# Fitting a minibinder to a DUF3303 protein

The target, a DUF3303 domain-containing protein from Chloroflexota: MKYMVQIEIDPETGADIEENPQEIMKVTQMWQALKPIGMYFHSSRRAITIIVEAPNEDPLFEALHATWVLTRSYPEISPVVTAEEFPAMLKRVGIGG

The starting minibinder, 94 residues long: HRMTREEVLAELRRIATELLRRGLSLENIREAAEELLALYERAKREGASEEDLDFVDHVYFRVKFYAQQPFLFRGNSDARERFEAYLEEVLALQ

Co-folded model of the target and the binder:
Amino acid sequence: MKYMVQIEIDPETGADIEENPQEIMKVTQMWQALKPIGMYFHSSRRAITIIVEAPNEDPLFEALHATWVLTRSYPEISPVVTAEEFPAMLKRVGIGG
Amino acid sequence: HRMTREEVLAELRRIATELLRRGLSLENIREAAEELLALYERAKREGASEEDLDFVDHVYFRVKFYAQQPFLFRGNSDARERFEAYLEEVLALQ
């Protein structure tokens, strides 16, 4: 299953985090170890979007929790599908018959 | 009065037990997430240790994940079983 993880950091928290680059690198390495499909650092604000595939949610929790501890901003986590996968998802959840 | 580990764990177990008893509907999971956030704020105000707050923080984080998933359990008994197994682990915290 693919997951879209969205992390937003307010400016005050972001300034505190920038004073601690070792923790930023540690959390980044945890995400990179999951071999994400995409990892996007937003250019307009302190935000990160990660697309990662895993068999279920369990492998993500260590990285998600470390992100929460660092940022104190709860990640928005959504299971997602590609356009190609979308018809099969509709059948699984009972939409469109 | 300083909130003890025993008191924190008792509240965590109460919330997990009630969620397991009522069932894993989205409404029930969201309500449990709200109770866990309130527990965290109360425990912090009442001087719980960093370690005891960490128990609440971990449980809240996991339950909040499922509270964001309106379709996860439709046709997915494995996801329901994983969350139930996690809640049983909360009951065993020491």

The target's site includes a helical face bearing F61, L64, H65 and W68, with acidic E57 and D58 at one end. A loop carries R72 and Y74, and a strand carries I77 and P79. Every structure and binding outcome here is computed, and none comes from an experiment.

Each round changes the template, the best binder so far. The first template is the starting design, which has no reliably predicted position on the target.

## Helix 3 and the following loop

Round 1. Binder F61, in helix 3, has no dependable contacts to go by. What does F61W do?

Prediction: Affinity is lower. The variant cannot be placed reliably either, so contacts offer no explanation.

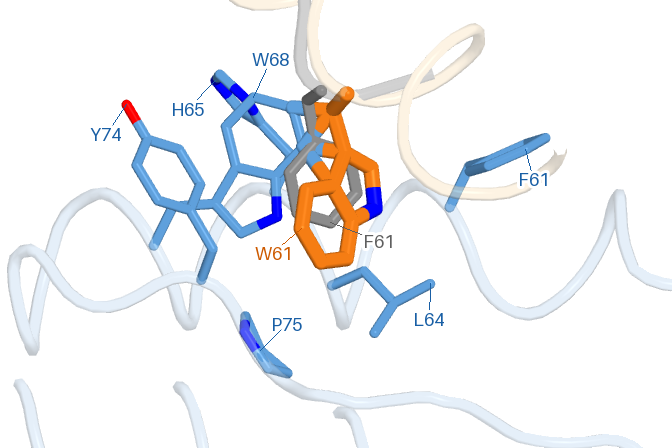
F61W is shown near target F61, H65, W68 and Y74, with the old side chain gray, the new one orange and target residues blue. Here and below, any dashes link polar atoms that lie close in one sampled model; the text goes by what most predictions agree on, which may be fewer bonds.

Round 2. Binder F71 lies in the loop after helix 3, also without assignable contacts. How does F71H fare?

Prediction: Affinity is higher, and this becomes the template. The binder now takes a definite position, with H71 against target P79. A smaller, more polar ring may suit this edge of the site.

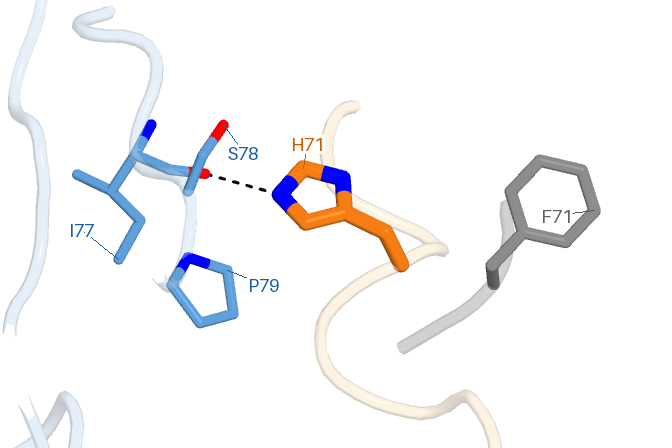
F71H appears beside target I77, S78 and P79, with the old binder laid onto the new pose.

Round 3. Binder H58 rests on target H65, and binder Q69 grazes target I77. Binder F61 sits among target F61, L64, H65, W68 and Y74. What follows from H58N + F61Y + Q69Y?

Prediction: Affinity is much lower, and the binder's placement becomes uncertain. Burying tyrosine's hydroxyl in a largely hydrophobic patch could be costly, but any of the changes may be responsible.

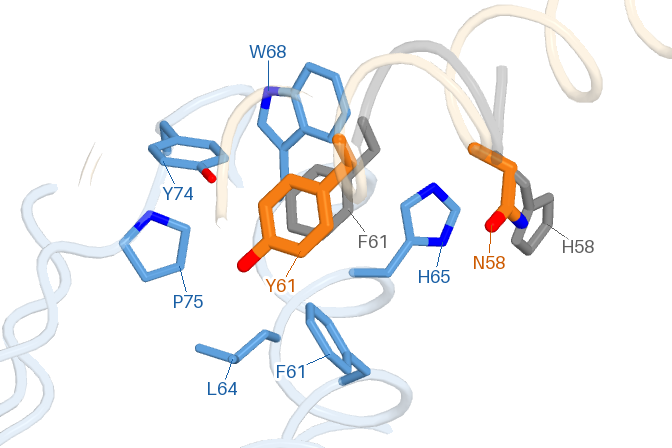
F61Y and H58N are shown with target F61, L64, H65, W68 and Y74.

Round 4. Binder Y60 leans on target W68 and hydrogen-bonds to target Y74. What happens when Y60F removes its hydroxyl?

Prediction: Affinity is about the same, so the template keeps Y60. The phenylalanine contacts both target rings, suggesting that aromatic packing is enough here.

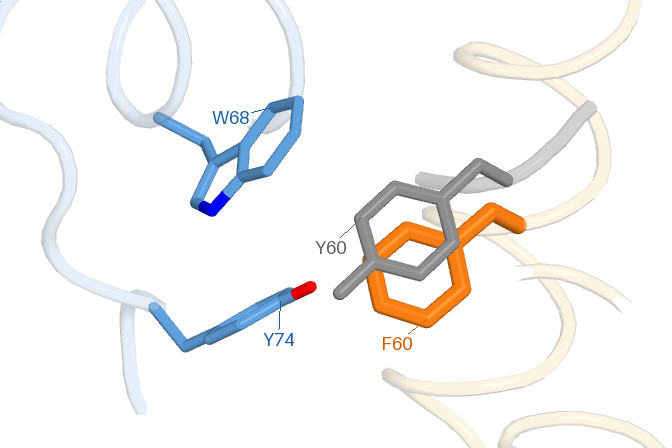
Y60F is shown with target W68 and Y74.

Round 5. Binder F61 occupies the hydrophobic patch, binder F65 contacts target F61, L64 and I77, and binder Q68 lies against target Y74. What is the effect of F61I + F65L + Q68L?

Prediction: Affinity is far lower, with no dependable bound arrangement. Removing two rings at once may leave the patch poorly filled, though Q68L could also contribute.

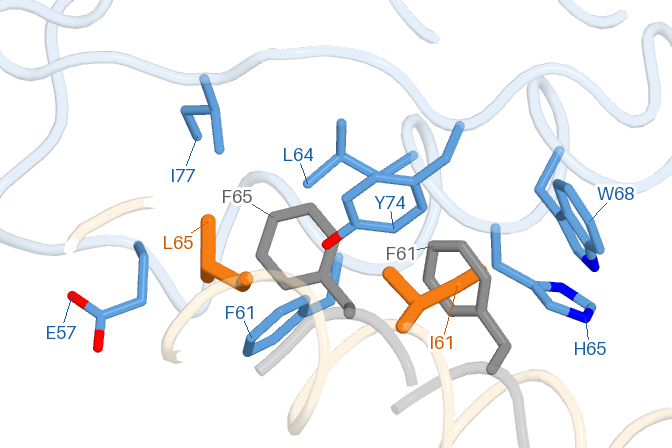
F61I and F65L appear among target F61, L64, Y74 and I77.

## The acidic edge and its neighbours

Round 6. Binder Y66 hydrogen-bonds to target E57 and touches target F61. In binder helix 4, A79 brushes target E57, while R82 contacts target N56 and forms salt bridges with target E57 and D58. How does Y66V + A79N + R82Y compare?

Prediction: Affinity is much lower, and no clear complex emerges. Losing a positive charge beside two acids is a plausible cause, although it is not isolated.

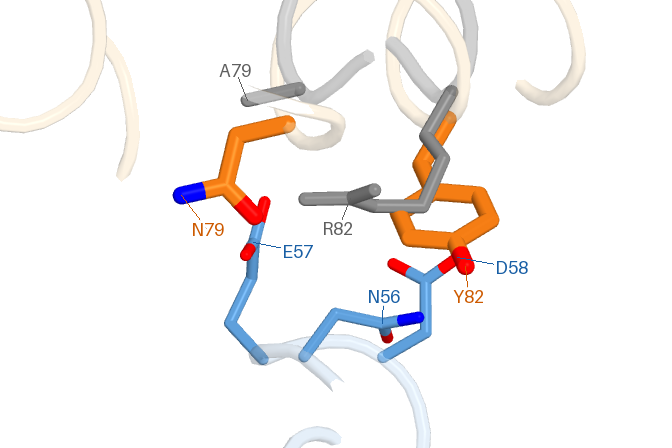
R82Y and A79N appear near target N56, E57 and D58, with the variant laid onto the earlier pose.

Round 7. Binder F61 still fills the hydrophobic patch, and binder Y66 and A79 both reach target E57. What comes of F61L + Y66Q + A79M?

Prediction: Affinity is higher, and all three changes enter the template. Binder L61 contacts target F61, H65, W68 and Y74, and its backbone hydrogen-bonds to that tyrosine. Binder M79 presses against target E57, which binder Q66 only grazes. In binder helix 2, L37 gains target W68 and Y40 gains target R72, while binder D57 loses its bond to target H65 and binder F65 leaves target L64. The smaller leucine may let the helices settle differently, but the credit belongs to the set.

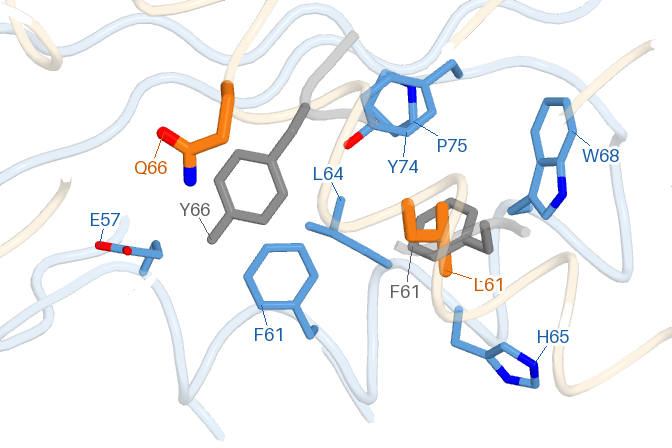
F61L and Y66Q are shown with target E57, F61, H65, W68 and Y74.

Round 8. Binder H58 touches target H65, and binder R82 contacts target N56 and pairs with target E57. Binder Q68 rests on target Y74 and hydrogen-bonds to the target backbone at P75 and I77. What does H58I + Q68R + R82M do?

Prediction: Affinity is far lower, and the binder cannot be placed with confidence. Disrupting polar anchors on both sides of the site is a likely reason.

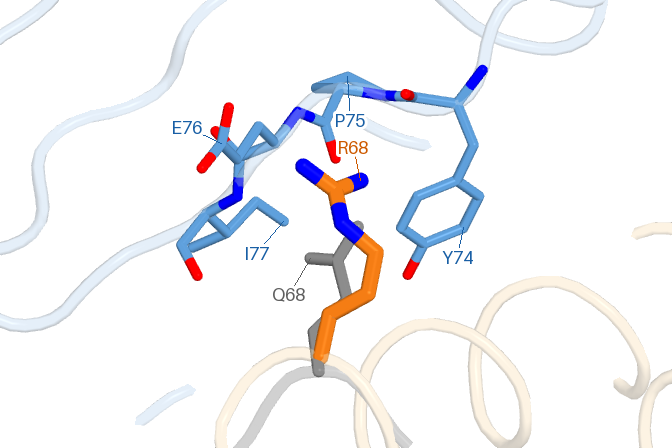
Q68R appears near target Y74, P75 and I77, with the variant laid onto the earlier pose.

## Along helix 3 and into the loop

Round 9. Binder D52, early in helix 3, makes no lasting contact with the target. How does D52S fare?

Prediction: Affinity is higher, and S52 is carried forward. The serine has no steady partner either, although binder L61 gains contact with target L64. The contacts do not explain how the change acts.

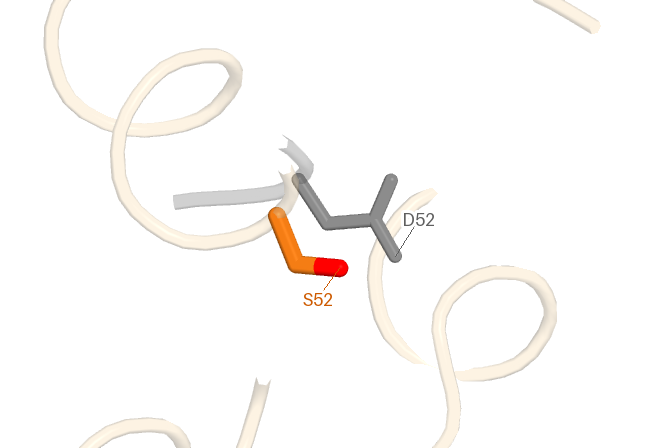
D52S is shown with no target residue close enough to draw.

Round 10. Binder D57 hydrogen-bonds to target W68 and pairs with target R72. Binder L61 contacts target L64, H65 and Y74, while binder R62 pairs with target D58 and lies on target F61. What follows from D57W + L61E + R62L?

Prediction: Affinity is much lower, leaving no trustworthy placement. The set removes two salt bridges and puts an acid in the hydrophobic patch, and either effect could be damaging.

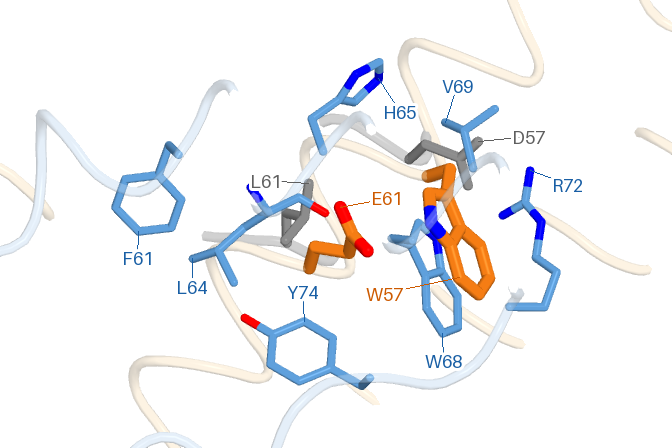
L61E and D57W appear near target L64, H65, W68 and R72, with the variant laid onto the earlier pose.

Round 11. Binder F65 contacts target E57, F61 and I77, and its backbone bonds to target Y74. What does the larger ring of F65W do?

Prediction: Affinity is far lower. The tryptophan newly reaches target Y3, L60 and L64 but leaves target F61. Despite new salt bridges elsewhere, binder L61, Q69 and L72 lose their links to target L64, I77 and M1, respectively. The added bulk may disturb the neighbouring fit, so touching more residues need not help.

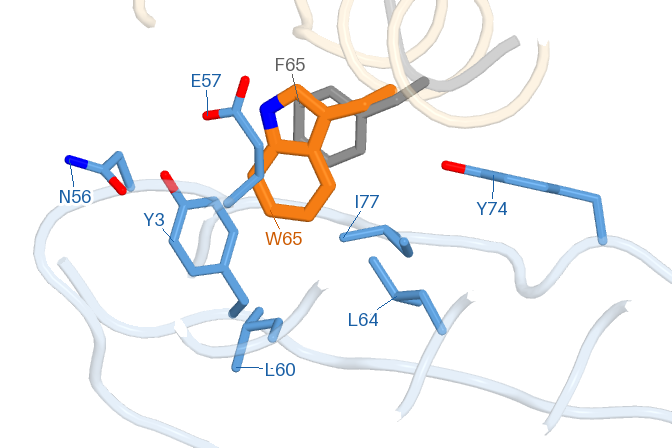
F65W is shown among target Y3, E57, L60, L64 and I77.

Round 12. Binder L61 contacts target L64, H65 and Y74, binder K64 touches target Y74, and binder L72 touches target M1. How does L61M + K64I + L72I compare?

Prediction: Affinity is much lower. Binder M61 and I64 still meet target Y74, while binder I72 merely brushes target V93. However, target Y74 loses its bonds to the binder backbone at 61 and 65 and its contact with binder Y60, which may account for the drop.

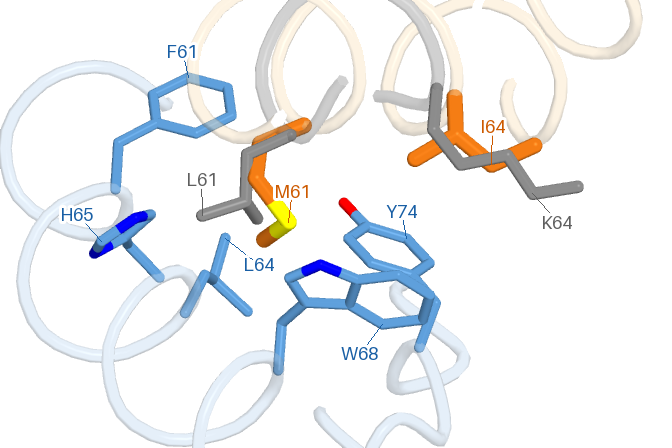
L61M and K64I are shown with target L64, H65, W68 and Y74.

Round 13. Binder L72 reaches target M1 from the loop. What is the effect of L72Y alone?

Prediction: Affinity is essentially unchanged, and the template stays. The tyrosine lies against target V93 instead, suggesting that this position's contact with target M1 is replaceable.

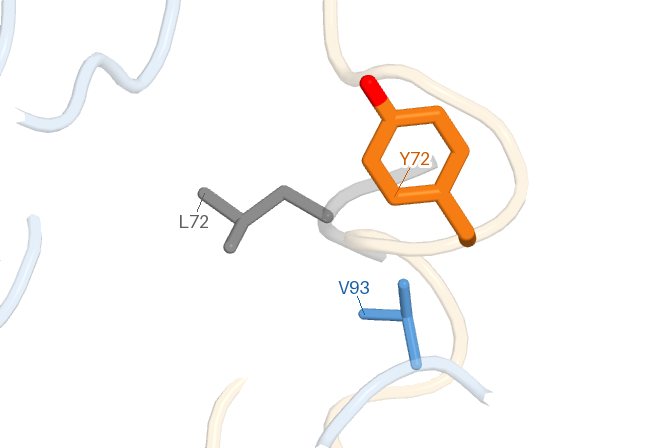
L72Y appears beside target V93, with the old binder laid onto the new pose.

## Facing the target helix

Round 14. Binder D54 hydrogen-bonds to target H65, binder D57 engages target W68 and R72, and binder L61 occupies the hydrophobic patch. What comes of D54M + D57G + L61I?

Prediction: Affinity holds about level, and the changes are not kept. Binder M54 and G57 only skim the target, but binder I61 retains the packing and the backbone bond to target Y74, adding target W68. The two acids may be dispensable, or the isoleucine may offset their loss.

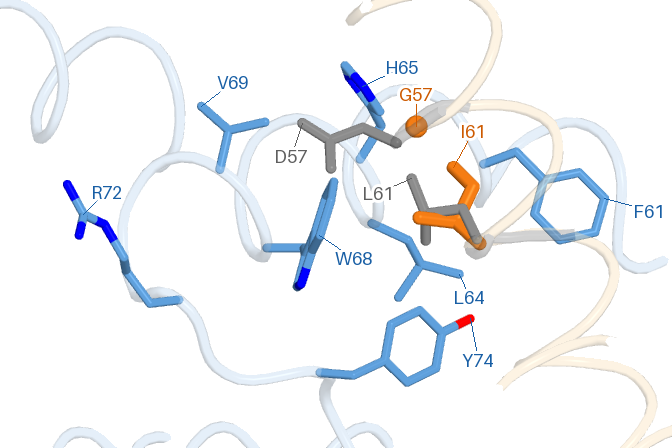
L61I and D57G are shown with target H65, W68, R72 and Y74.

Round 15. Binder H58 rests on target H65 and hydrogen-bonds to it. What does H58R do?

Prediction: Affinity is higher, so R58 joins the template. It stays against target H65 and forms a salt bridge with target E62. Arginine's reach and positive charge probably suit this acidic neighbourhood.

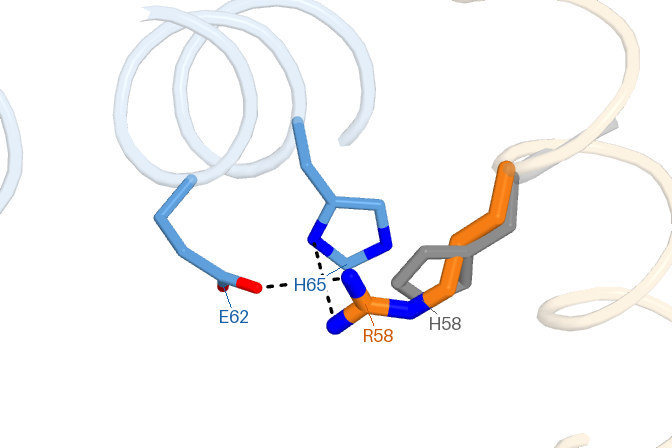
H58R is shown with target E62 and H65.

Round 16. Binder R62 pairs with target D58 and lies across target F61. How does R62Q fare?

Prediction: Affinity is far lower, and the bound position is no longer clear. Glutamine is shorter and neutral, so this single change suggests that arginine's charge, reach or both are important.

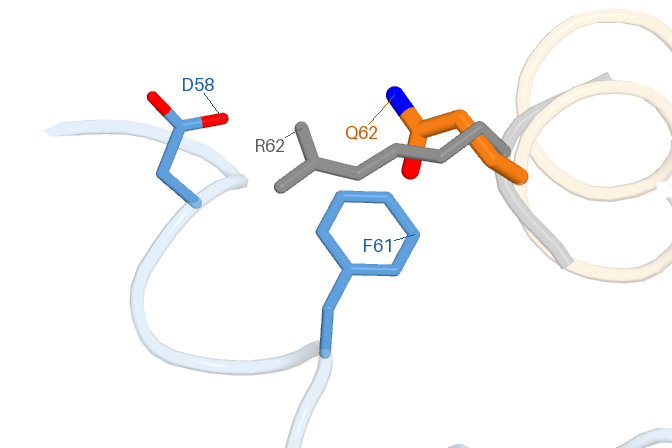
R62Q appears near target D58 and F61, with the variant laid onto the earlier pose.

Round 17. Binder V56, in helix 3, has no consistent target partner. What follows from V56I?

Prediction: Affinity is about the same, and V56 remains. Isoleucine finds no partner either, so its extra carbon probably matters little.

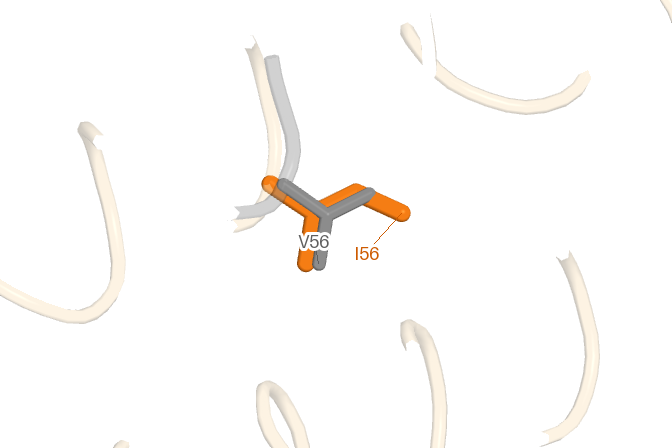
V56I is shown with no target residue near enough to draw.

Round 18. Binder Y60 contacts target W68 and Y74, binder L61 contacts those two plus target L64 and H65, and binder K64 touches target Y74. What does Y60F + L61V + K64Q do?

Prediction: Affinity is higher, and all three changes are kept. The new residues retain the same partners, including the backbone bond to target Y74, and binder D57 gains target V69. Y60F made little difference in an earlier template, hinting at a role for the compact valine or neutral glutamine, but neither is isolated.

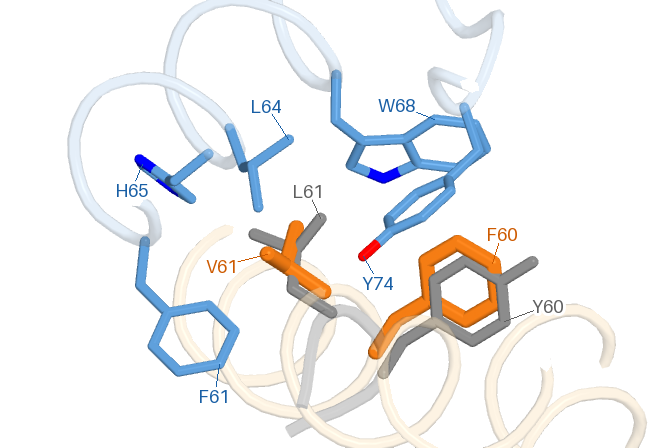
L61V and Y60F are shown with target L64, H65, W68 and Y74.

## The whole interface

The best design carries D52S + H58R + Y60F + F61V + K64Q + Y66Q + F71H + A79M, and its predicted affinity is far higher than the starting design's.

Its sequence: HRMTREEVLAELRRIATELLRRGLSLENIREAAEELLALYERAKREGASEESLDFVDRVFVRVQFQAQQPHLFRGNSDMRERFEAYLEEVLALQ

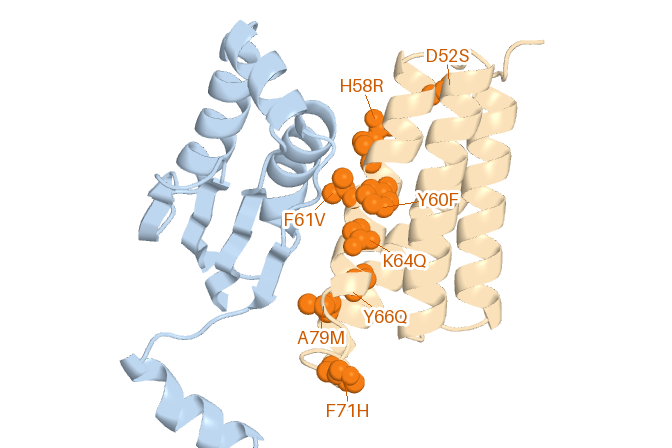
The final complex shows the target in pale blue and the binder in pale orange, with side chains that differ from the start as orange spheres.

The predictions favor a binder whose helix 3 covers the target's hydrophobic patch, with an aromatic ring at 60, a branched aliphatic residue such as valine or leucine at 61, and phenylalanine at 65. Target Y74 appears central: binder residues 60, 61, 64 and 68 surround it, and the binder backbone at 61 and 65 hydrogen-bonds to it.

Around that core, they favor complementary polar groups. Binder R62 pairs with target D58, binder R82 pairs with target E57, and binder Q68 and Q69 bond to the target backbone. Arginine is also favored at binder 58, although its salt bridge is absent from the final model. Binder L37, Y40 and D57 cover the flank formed by target W68 and R72.

The clearest things to avoid in the binder are tryptophan at 61 or 65 and glutamine in place of R62, each of which lowers predicted affinity alone. Tyrosine, glutamate or methionine at 61, and replacements of Q68 or R82, also look unfavorable, but that evidence comes only from combined changes.